The target is a ubiquitin-like domain-containing protein from Percomorphaceae.

Target sequence: MAVQLKVNGPRGEEKIIDLCDDEEQMKRITVLHLKKKIEHELRIIHDIRMVFRTQTLEESSLLSSYGIKHMSTIQTLLMLPGGHR

Starting antibody Fv, numbered sequentially along each chain: VH: QVQLVQSGAEVKKPGASVKVSCKAFGYTFTYYNLHWVRQAPGQGLEWVGWIDPLMGFTNYAQKFQGRVTMTRDTSISTAYMELSRLRSDDTAVYYCARHDRSLWGFDIWGQGTMVTVSS VL: DIQMTQSPSSVSASVGDRVTIACRASESVSIGLNWYQQRPGKAPQLLIYAASKLHSGVPSRFSGSGSGTDFTLTINSLQPEDFATYYCQQSGISELTFGGGTKLEIK

Predicted complex (target, then binder):
Amino acid sequence: MAVQLKVNGPRGEEKIIDLCDDEEQMKRITVLHLKKKIEHELRIIHDIRMVFRTQTLEESSLLSSYGIKHMSTIQTLLMLPGGHR
Amino acid sequence: QVQLVQSGAEVKKPGASVKVSCKAFGYTFTYYNLHWVRQAPGQGLEWVGWIDPLMGFTNYAQKFQGRVTMTRDTSISTAYMELSRLRSDDTAVYYCARHDRSLWGFDIWGQGTMVTVSS
Amino acid sequence: DIQMTQSPSSVSASVGDRVTIACRASESVSIGLNWYQQRPGKAPQLLIYAASKLHSGVPSRFSGSGSGTDFTLTINSLQPEDFATYYCQQSGISELTFGGGTKLEIK
């Protein structure tokens, strides 16, 4: 069963992205992988911050550790120049 | 020191393809996206597109979509840009440049590769 | 698509002069505006990022200002090494656009 996410892009984009082929693959996916995939899918040159519910996602963490699952909604925000990481 | 070193000049006929390389030194290759920018003789700078060396994802300027392919080999910290179906107005110096996300800008540039397209 | 208009296209000046170069965007780019210096036969080098912040190692005689659509690069007390071409660059979310350049020549 394919796993998809709803993504609200920083320009107000709304897109459903195909994340992986099944829930077993999803358990291995990091926040960094998702960030790079979103940046590619939305053609975003700059760094983004990702939020699920009220939590900012940490790059080294697994998506599953936040309770992210099929059709979860990810909010994104641009990280402005001169900002801290 | 941090630098990007590009392959040498190329002379090509119209209709051919060219592949330019860009080798990174002095930093972790996969931590920064690489962009390609070209400059025709006596002209300004034109953005071509970029590659994420970590995942291999690419995005191309609309003008080049369908003619450009960007790749990389992380084992040798090298990025490549291939431009196909060359025509005379593709004659330019092609630069690779490291994009620093905290600056939203290109902080390290390769020395440039001259590509000349002529009959 | 954001158009970047740079003016003047060229300027002649003497060592010690003050020079101002303008860059106008067709739509607001907020602070996503950079300036590059390109000496003849060399790759560009980053001077100013985020409209007004000096990149590491850039002399304080360079300054940038502006926001939205109107931006300027100012060089106080020109030095011989400052004779080069200067480009502004908007850094959009999906694409980047350079201005047409301003060539600064010795008078």
């Amino acid at each position: 069963m394919a796993v998809q996410l709803k993504v609200n892009g920083p320009r107000g984009e709304e897109k459903i992205i195909d994340l992986c082929d099944d829930e077993e693959q999803m358990k291995r996916i990091t926040v960094l992988h998702l960030k790079k995939k979103i940046e590619h899918e939305l053609r975003i040159i700059h760094d983004i911050r990702m939020v699920f519910r009220t939590q900012t996602l940490e790059e080294s963490s697994l998506l599953s550790s936040y309770g992210i699952k099929h059709m979860s909604t990810i909010q994104t925000l641009l990280m402005l120049p001169g900002g801290h990481r | 020191q941090v630098q990007l070193v590009q392959s040498g000049a190329e002379v090509k006929k119209p209709g051919a393809s060219v592949k330019v390389s860009c080798k990174a030194f002095g930093y972790t290759f996969t931590y920064y996206n690489l962009h390609w920018v070209r400059q025709a003789p006596g002209q300004g700078l034109e953005w071509v597109g970029w590659i994420d060396p970590l995942m291999g994802f690419t995005n191309y300027a609309q003008k080049f979509q369908g003619r450009v392919t960007m790749t990389r080999d992380t084992s040798i910290s090298t990025a490549y840009m291939e431009l196909s179906r060359l025509r005379s107005d593709d004659t330019a110096v092609y630069y690779c440049a490291r994009h620093d996300r905290s600056l939203w800008g290109f902080d390290i540039w390769g020395q440039g590769t001259m590509v000349t397209v002529s009959s | 698509d954001i158009q970047m208009t740079q003016s003047p296209s060229s300027v002649s000046a003497s060592v010690g002069d003050r020079v101002t170069i303008a860059c106008r965007a067709s739509e607001s780019v907020s602070i996503g505006l950079n300036w590059y210096q390109q000496r003849p036969g060399k790759a560009p080098q980053l001077l100013i990022y985020a409209a007004s912040k000096l990149h590491s190692g850039v002399p304080s005689r360079f300054s940038g200002s502006g926001s939205g659509t109107d931006f300027t690069l100012t060089i106080n007390s020109l030095q011989p090494e400052d004779f080069a071409t200067y480009y502004c660059q908007q850094s959009g979310i999906s694409e980047l656009t350079f201005g047409g350049g301003t060539k600064l020549e010795i008078k």

None of these binders has been made or tested; structures and outcomes alike are predictions.

## Design 1: VH Met55Phe

VH Met55, in CDR-H2, lies against target His33 and Lys36. With Met55Phe in place, the target is predicted to be engaged better than by the starting Fv. The ring keeps both contacts and adds target Leu32, probably because a broad, rigid side chain covers this helix more fully. This becomes the working design.

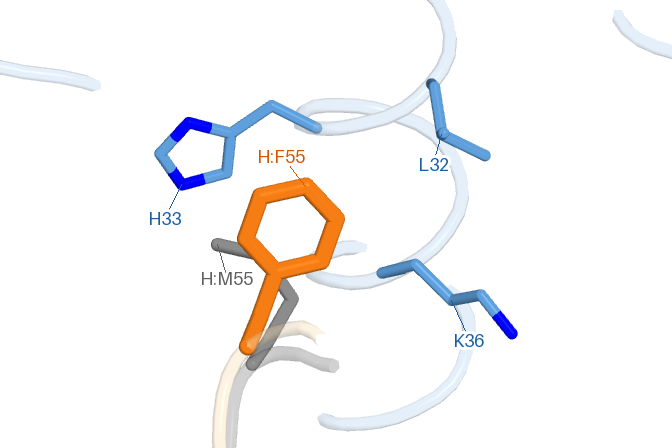
VH Met55Phe beside target Leu32, His33 and Lys36, with the old side chain gray, the new one orange and target residues blue. Only one of the repeated predictions is pictured each time, with dashes for its possible hydrogen bonds; the text follows the consensus of the predictions, so the two can differ.

## Design 2: VH Ser102Thr

VH Ser102, in CDR-H3, shares a backbone-to-backbone hydrogen bond with target Gly82. Ser102Thr is predicted to leave binding about as it is. The bond persists and the added methyl finds no partner, so serine stays.

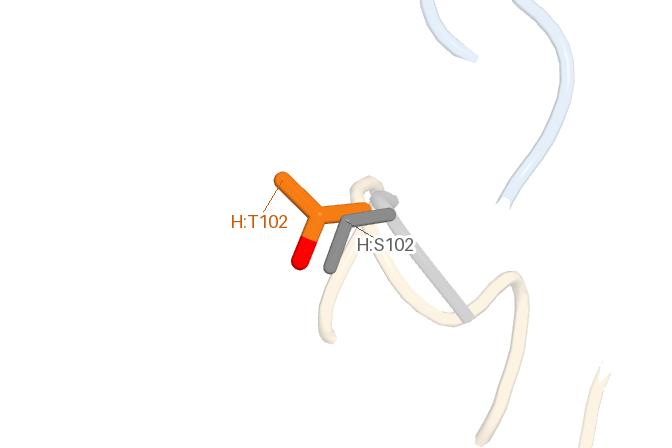
VH Ser102Thr, with no target residue near enough to draw.

## Design 3: VH Phe57Tyr, VL Gly92Leu and VL Ile93Thr

VH Phe57, in CDR-H2, rests on target His33, Lys36, Lys37 and His40. In CDR-L3, the VL Gly92 backbone bonds to target His46, while VL Ile93 touches target Arg11, Ile44 and Leu78 and pairs backbones with Ile45.

This variant's affinity is estimated to be lower than the working design's. VH Tyr57 hydrogen-bonds to target His33, but both new VL residues only graze the target. The loosened CDR-L3 is a plausible cause, though no substitution is isolated, and the set is dropped.

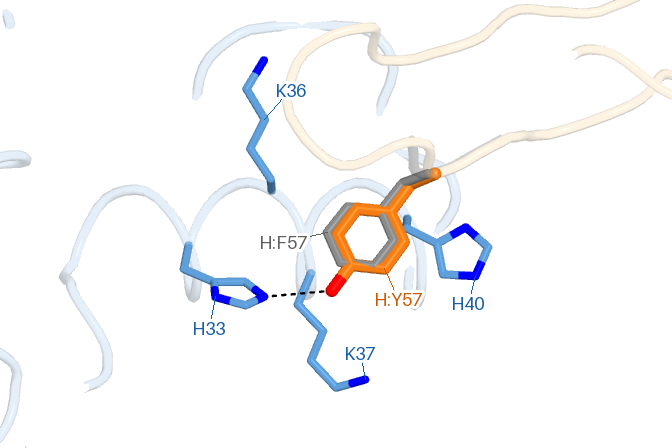
VH Phe57Tyr with target His33, Lys36, Lys37 and His40.

## Design 4: VL Ser94Thr

VL Ser94, in CDR-L3, leans on target Arg43. The computed effect of Ser94Thr is engagement comparable to the working design's. Threonine makes the same contact, and a hydrogen bond gained between VL Ser91 and target His46 brings no evident benefit. Serine is retained.

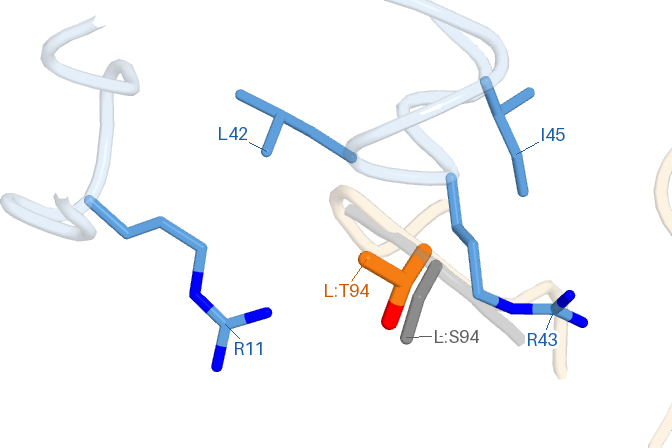
VL Ser94Thr with target Arg11, Leu42, Arg43 and Ile45.

## Design 5: VL Leu96Arg

VL Leu96, in CDR-L3, sits against target Ile45. With Leu96Arg, the Fv is expected to bind far less tightly. No reliable pose emerges, so the new contacts are unknown. Presumably a long, charged side chain is poorly tolerated in the nonpolar surroundings of target Ile45. Leucine stays.

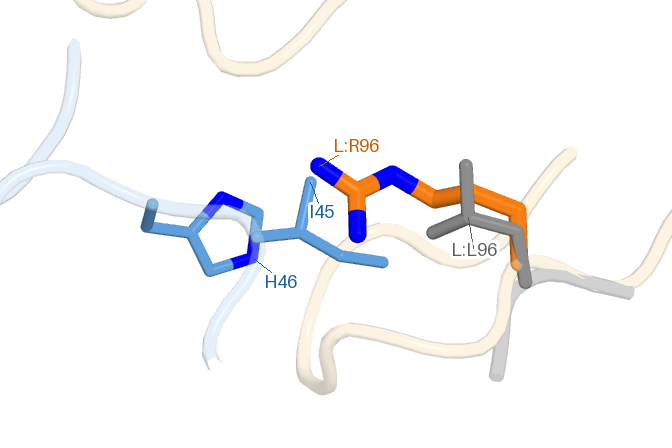
VL Leu96Arg laid onto the working design's pose, near target Ile45 and His46.

## Design 6: VL Ile93Trp

VL Ile93 spans target Arg11, Ile44 and Leu78 and bonds to the Ile45 backbone. For Ile93Trp, the model expects binding to hold. Tryptophan keeps target Arg11 and Leu78 but gives up Ile44 and the backbone bond. Its larger surface may make up the difference. The working design keeps isoleucine.

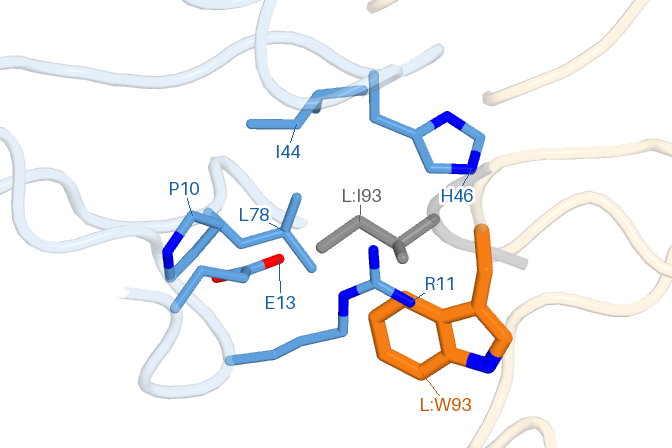
VL Ile93Trp among target residues including Arg11, Ile44, His46 and Leu78.

## Design 7: VH Ser102Asp

VH Ser102 holds target Gly82 through its backbone alone. With Ser102Asp in place, the modelled target is engaged better than by the working design. Aspartate preserves that bond and adds a salt bridge to target Arg85. Since threonine made little difference here, the negative charge is the likely source of the gain. The substitution is carried forward.

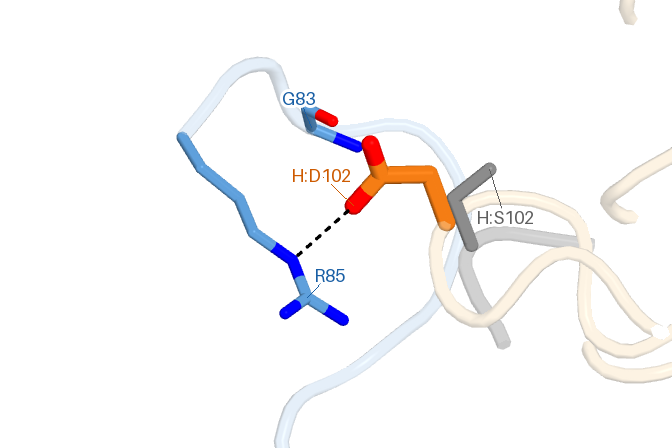
VH Ser102Asp with target Gly83 and Arg85.

## Design 8: VH Asp52Glu, Phe57Tyr and Arg101Lys

In CDR-H2, VH Asp52 forms a salt bridge with target Lys36, and VH Phe57 covers target Lys36, Lys37 and His40. VH Arg101, in CDR-H3, pairs with target Asp47 but lies near the like charges of Lys36 and Arg85.

Together, the substitutions are predicted to strengthen binding. VH Tyr57 adds a hydrogen bond to target His33, while VH Glu52 touches target Lys36 without the salt bridge. VH Lys101 keeps target Asp47 and is clear of Lys36 and Arg85, though now near Lys35. The new bond and reduced repulsion may both help, but the credit cannot be divided, and VH Tyr57 was also part of the unfavorable design 3. All three enter the working design.

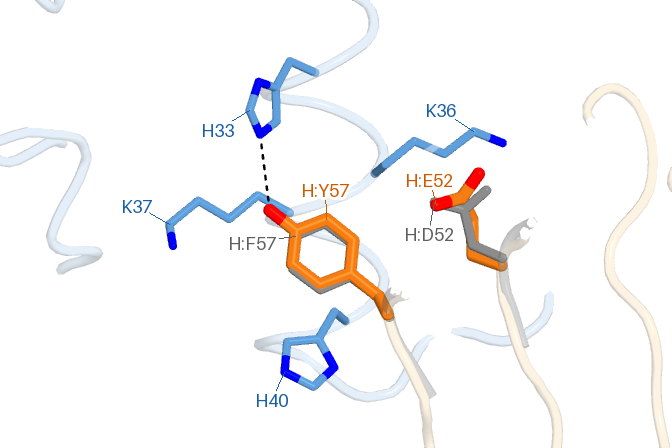
VH Phe57Tyr and Asp52Glu with target His33, Lys36, Lys37 and His40.

## Design 9: VH Tyr31Asp

VH Tyr31, in CDR-H1, has no lasting contact with the target. The Tyr31Asp variant's affinity is estimated to be close to the working design's. Aspartate finds no partner either, suggesting that this position lies outside the interface. Tyrosine remains.

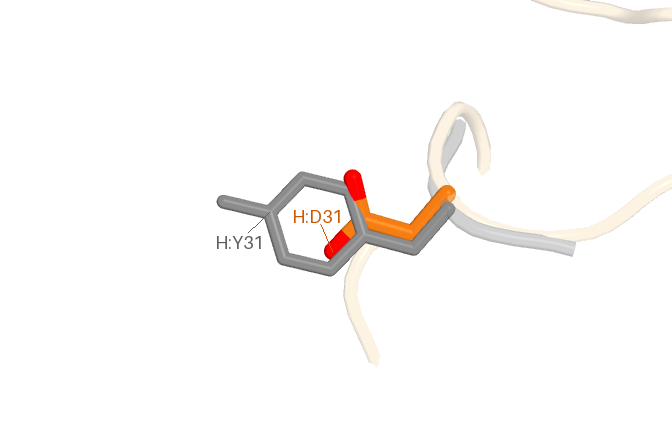
VH Tyr31Asp, with no target residue within drawing distance.

## Design 10: VH Trp50Tyr, VH Glu52Trp and VL Tyr49Glu

In CDR-H2, VH Trp50 contacts target Ile45 and VH Glu52 contacts target Lys36. Framework residue VL Tyr49 hydrogen-bonds to the target Gly83 backbone.

The computed effect of these substitutions is greatly reduced engagement. VH Tyr50 trades the target Ile45 contact for a bond to the Ile44 backbone, and VL Glu49 loses hold of the target. VH Trp52 reaches target Leu32 and Lys36, while VH Leu54 and Phe55 lose those respective contacts. Crowding along the helix and poorer cover of target Ile45 could both contribute. None is kept.

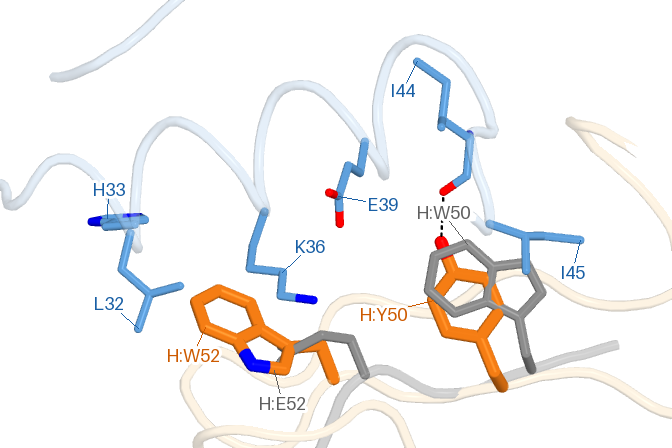
VH Trp50Tyr and Glu52Trp with target residues including Leu32, Lys36, Ile44 and Ile45.

## Design 11: VH Asp100Asn, VL Ile93Val and VL Glu95Pro

VH Asp100, in CDR-H3, forms a salt bridge with target Arg85. In CDR-L3, VL Ile93 lies across target Arg11, Ile44 and Leu78, and VL Glu95 just brushes target Ile45.

With these substitutions, the Fv is expected to bind less tightly. Neither VH Asn100 nor VL Pro95 makes steady contact, VL Val93 scarcely reaches target Arg11, and VH Trp47 and Trp50 come off target Ile45. Lost charge pairing, lost packing or a loop reshaped by proline could each be responsible. The working design stands.

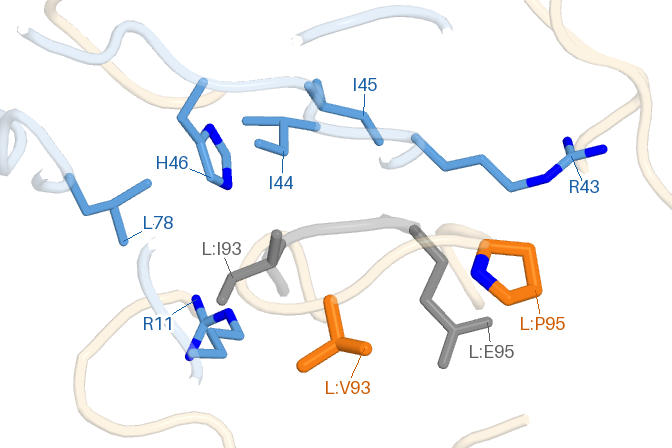
VL Ile93Val and Glu95Pro with target residues including Arg11, Ile44, Ile45 and Leu78.

## Design 12: VH Asn33Trp, VH Thr58Gln and VL Gly92Phe

VH Asn33, in CDR-H1, lightly touches target Lys36 and Ile45. The backbones of VH Thr58, in CDR-H2, and VL Gly92 bond to target His40 and His46, respectively.

For this combination, the model expects binding to fall. Both backbone bonds survive, VH Trp33 meets target Glu39, Ile44 and Ile45, and VL Phe92 meets target Arg11. However, VH Trp47 leaves target Ile45, and VH Lys101 switches from target Asp47 to Glu39. The added bulk may disturb the fit, but the contacts give no clear explanation. The set is discarded.

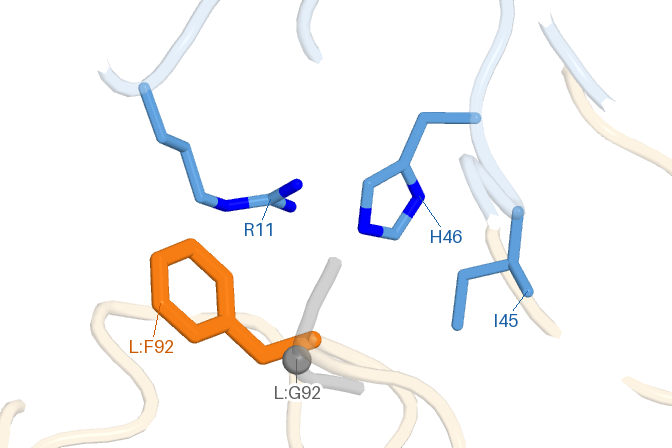
VL Gly92Phe with target Arg11, Ile45 and His46.

## Design 13: VH Trp104Phe

VH Trp104, in CDR-H3, nestles against target His46, Leu80 and Pro81 and hydrogen-bonds to the Met79 backbone. With Trp104Phe in place, predicted engagement is worse than for the working design. Phenylalanine retains only target His46 and Pro81, and VL Ser91 loses its bond to target His46. The site seems to use both the indole's breadth and its NH donor, so tryptophan stays.

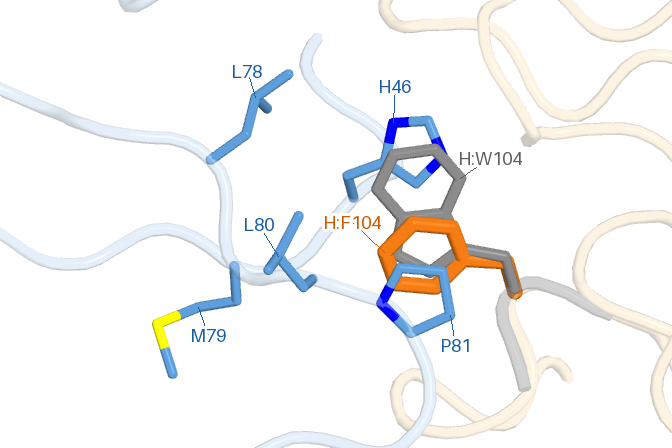
VH Trp104Phe with target His46, Leu78, Met79, Leu80 and Pro81.

## Design 14: VH Asp102Gly, VL Tyr49Val and VL Ser91His

VH Asp102 holds target Gly82 and Arg85, VL Tyr49 bonds to target Gly83, and VL Ser91, in CDR-L3, bonds to target His46.

These substitutions are predicted to weaken binding. VH Gly102 keeps only the backbone bond, VL Val49 makes no steady contact, and VL His91 rests against target Ile45 and His46 without the hydrogen bond. A cost from losing the target Arg85 salt bridge would agree with design 7, though the VL changes may matter too. None is adopted.

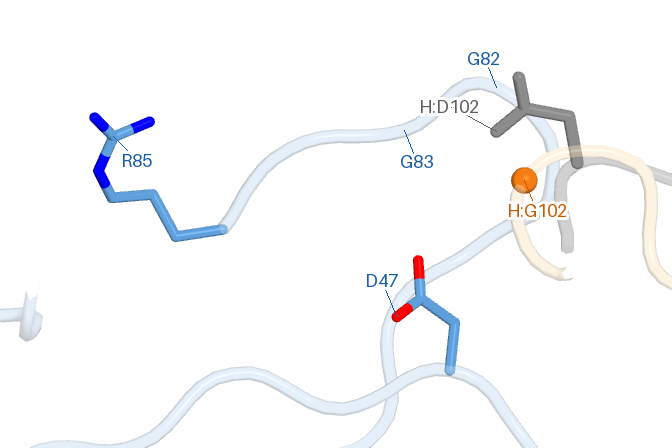
VH Asp102Gly with target Asp47, Gly82, Gly83 and Arg85.

## Design 15: VL Ser94Thr

In the current working design, VL Ser94 both touches target Arg43 and bonds to its backbone. Ser94Thr leaves computed engagement about the same. Threonine keeps the packing without the bond, while VH Asn59 gains a bond to target His40, perhaps in compensation. Serine stays.

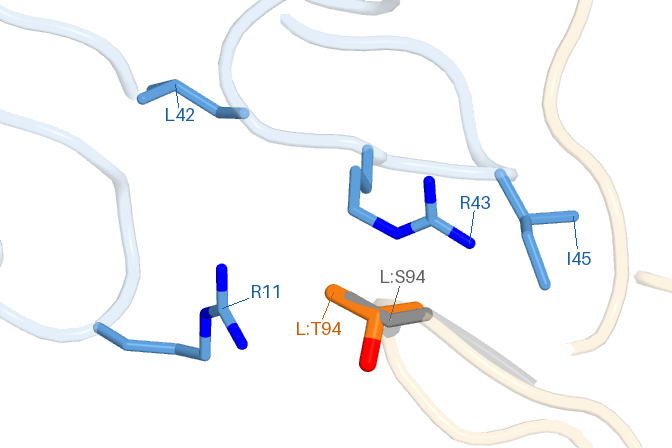
VL Ser94Thr beside target Arg11, Leu42, Arg43 and Ile45.

## What the target wants

Design 8 is the best overall and is predicted to bind far better than the starting Fv. It carries VH Asp52Glu, Met55Phe, Phe57Tyr, Arg101Lys and Ser102Asp, with VL unchanged.

Final sequence: VH: QVQLVQSGAEVKKPGASVKVSCKAFGYTFTYYNLHWVRQAPGQGLEWVGWIEPLFGYTNYAQKFQGRVTMTRDTSISTAYMELSRLRSDDTAVYYCARHDKDLWGFDIWGQGTMVTVSS VL: DIQMTQSPSSVSASVGDRVTIACRASESVSIGLNWYQQRPGKAPQLLIYAASKLHSGVPSRFSGSGSGTDFTLTINSLQPEDFATYYCQQSGISELTFGGGTKLEIK

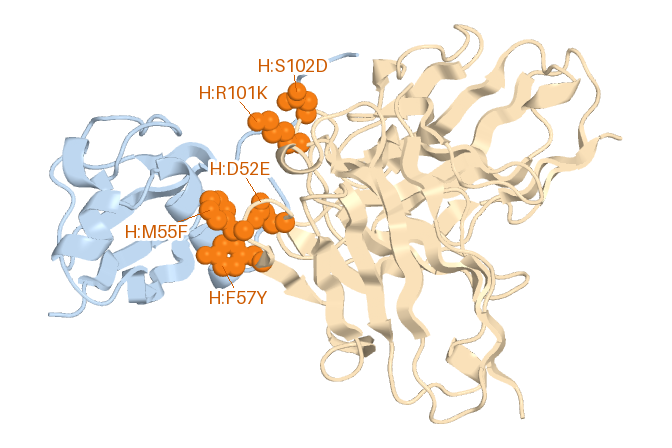
The final complex, with the target pale blue, the Fv pale orange and side chains that differ from the start as orange spheres.

The predictions favor aromatic rings at VH 55 and 57 along the target helix from Leu32 to His40, and a nonpolar enclosure of target Ile45 by VH Trp47, VH Trp50 and VL Leu96. At the target's C-terminal loop, they favor tryptophan at VH 104 and aspartate at VH 102, which joins VH Asp100 in pairing with target Arg85. The best design also pairs VH Lys101 with target Asp47. VL 93 appears to need a hydrophobic side chain large enough to reach target Arg11 and Leu78, whereas VH 31 and VL 94 tolerate the substitutions tried.

The clearest things to avoid are arginine at VL 96 and a smaller ring at VH 104. Less certainly, because the evidence comes from combined substitutions, the predictions disfavor shrinking VH 50 or VL 93, adding bulk at VH 33, VH 52 or VL 92, replacing VL Tyr49, and removing the acids that face target Arg85.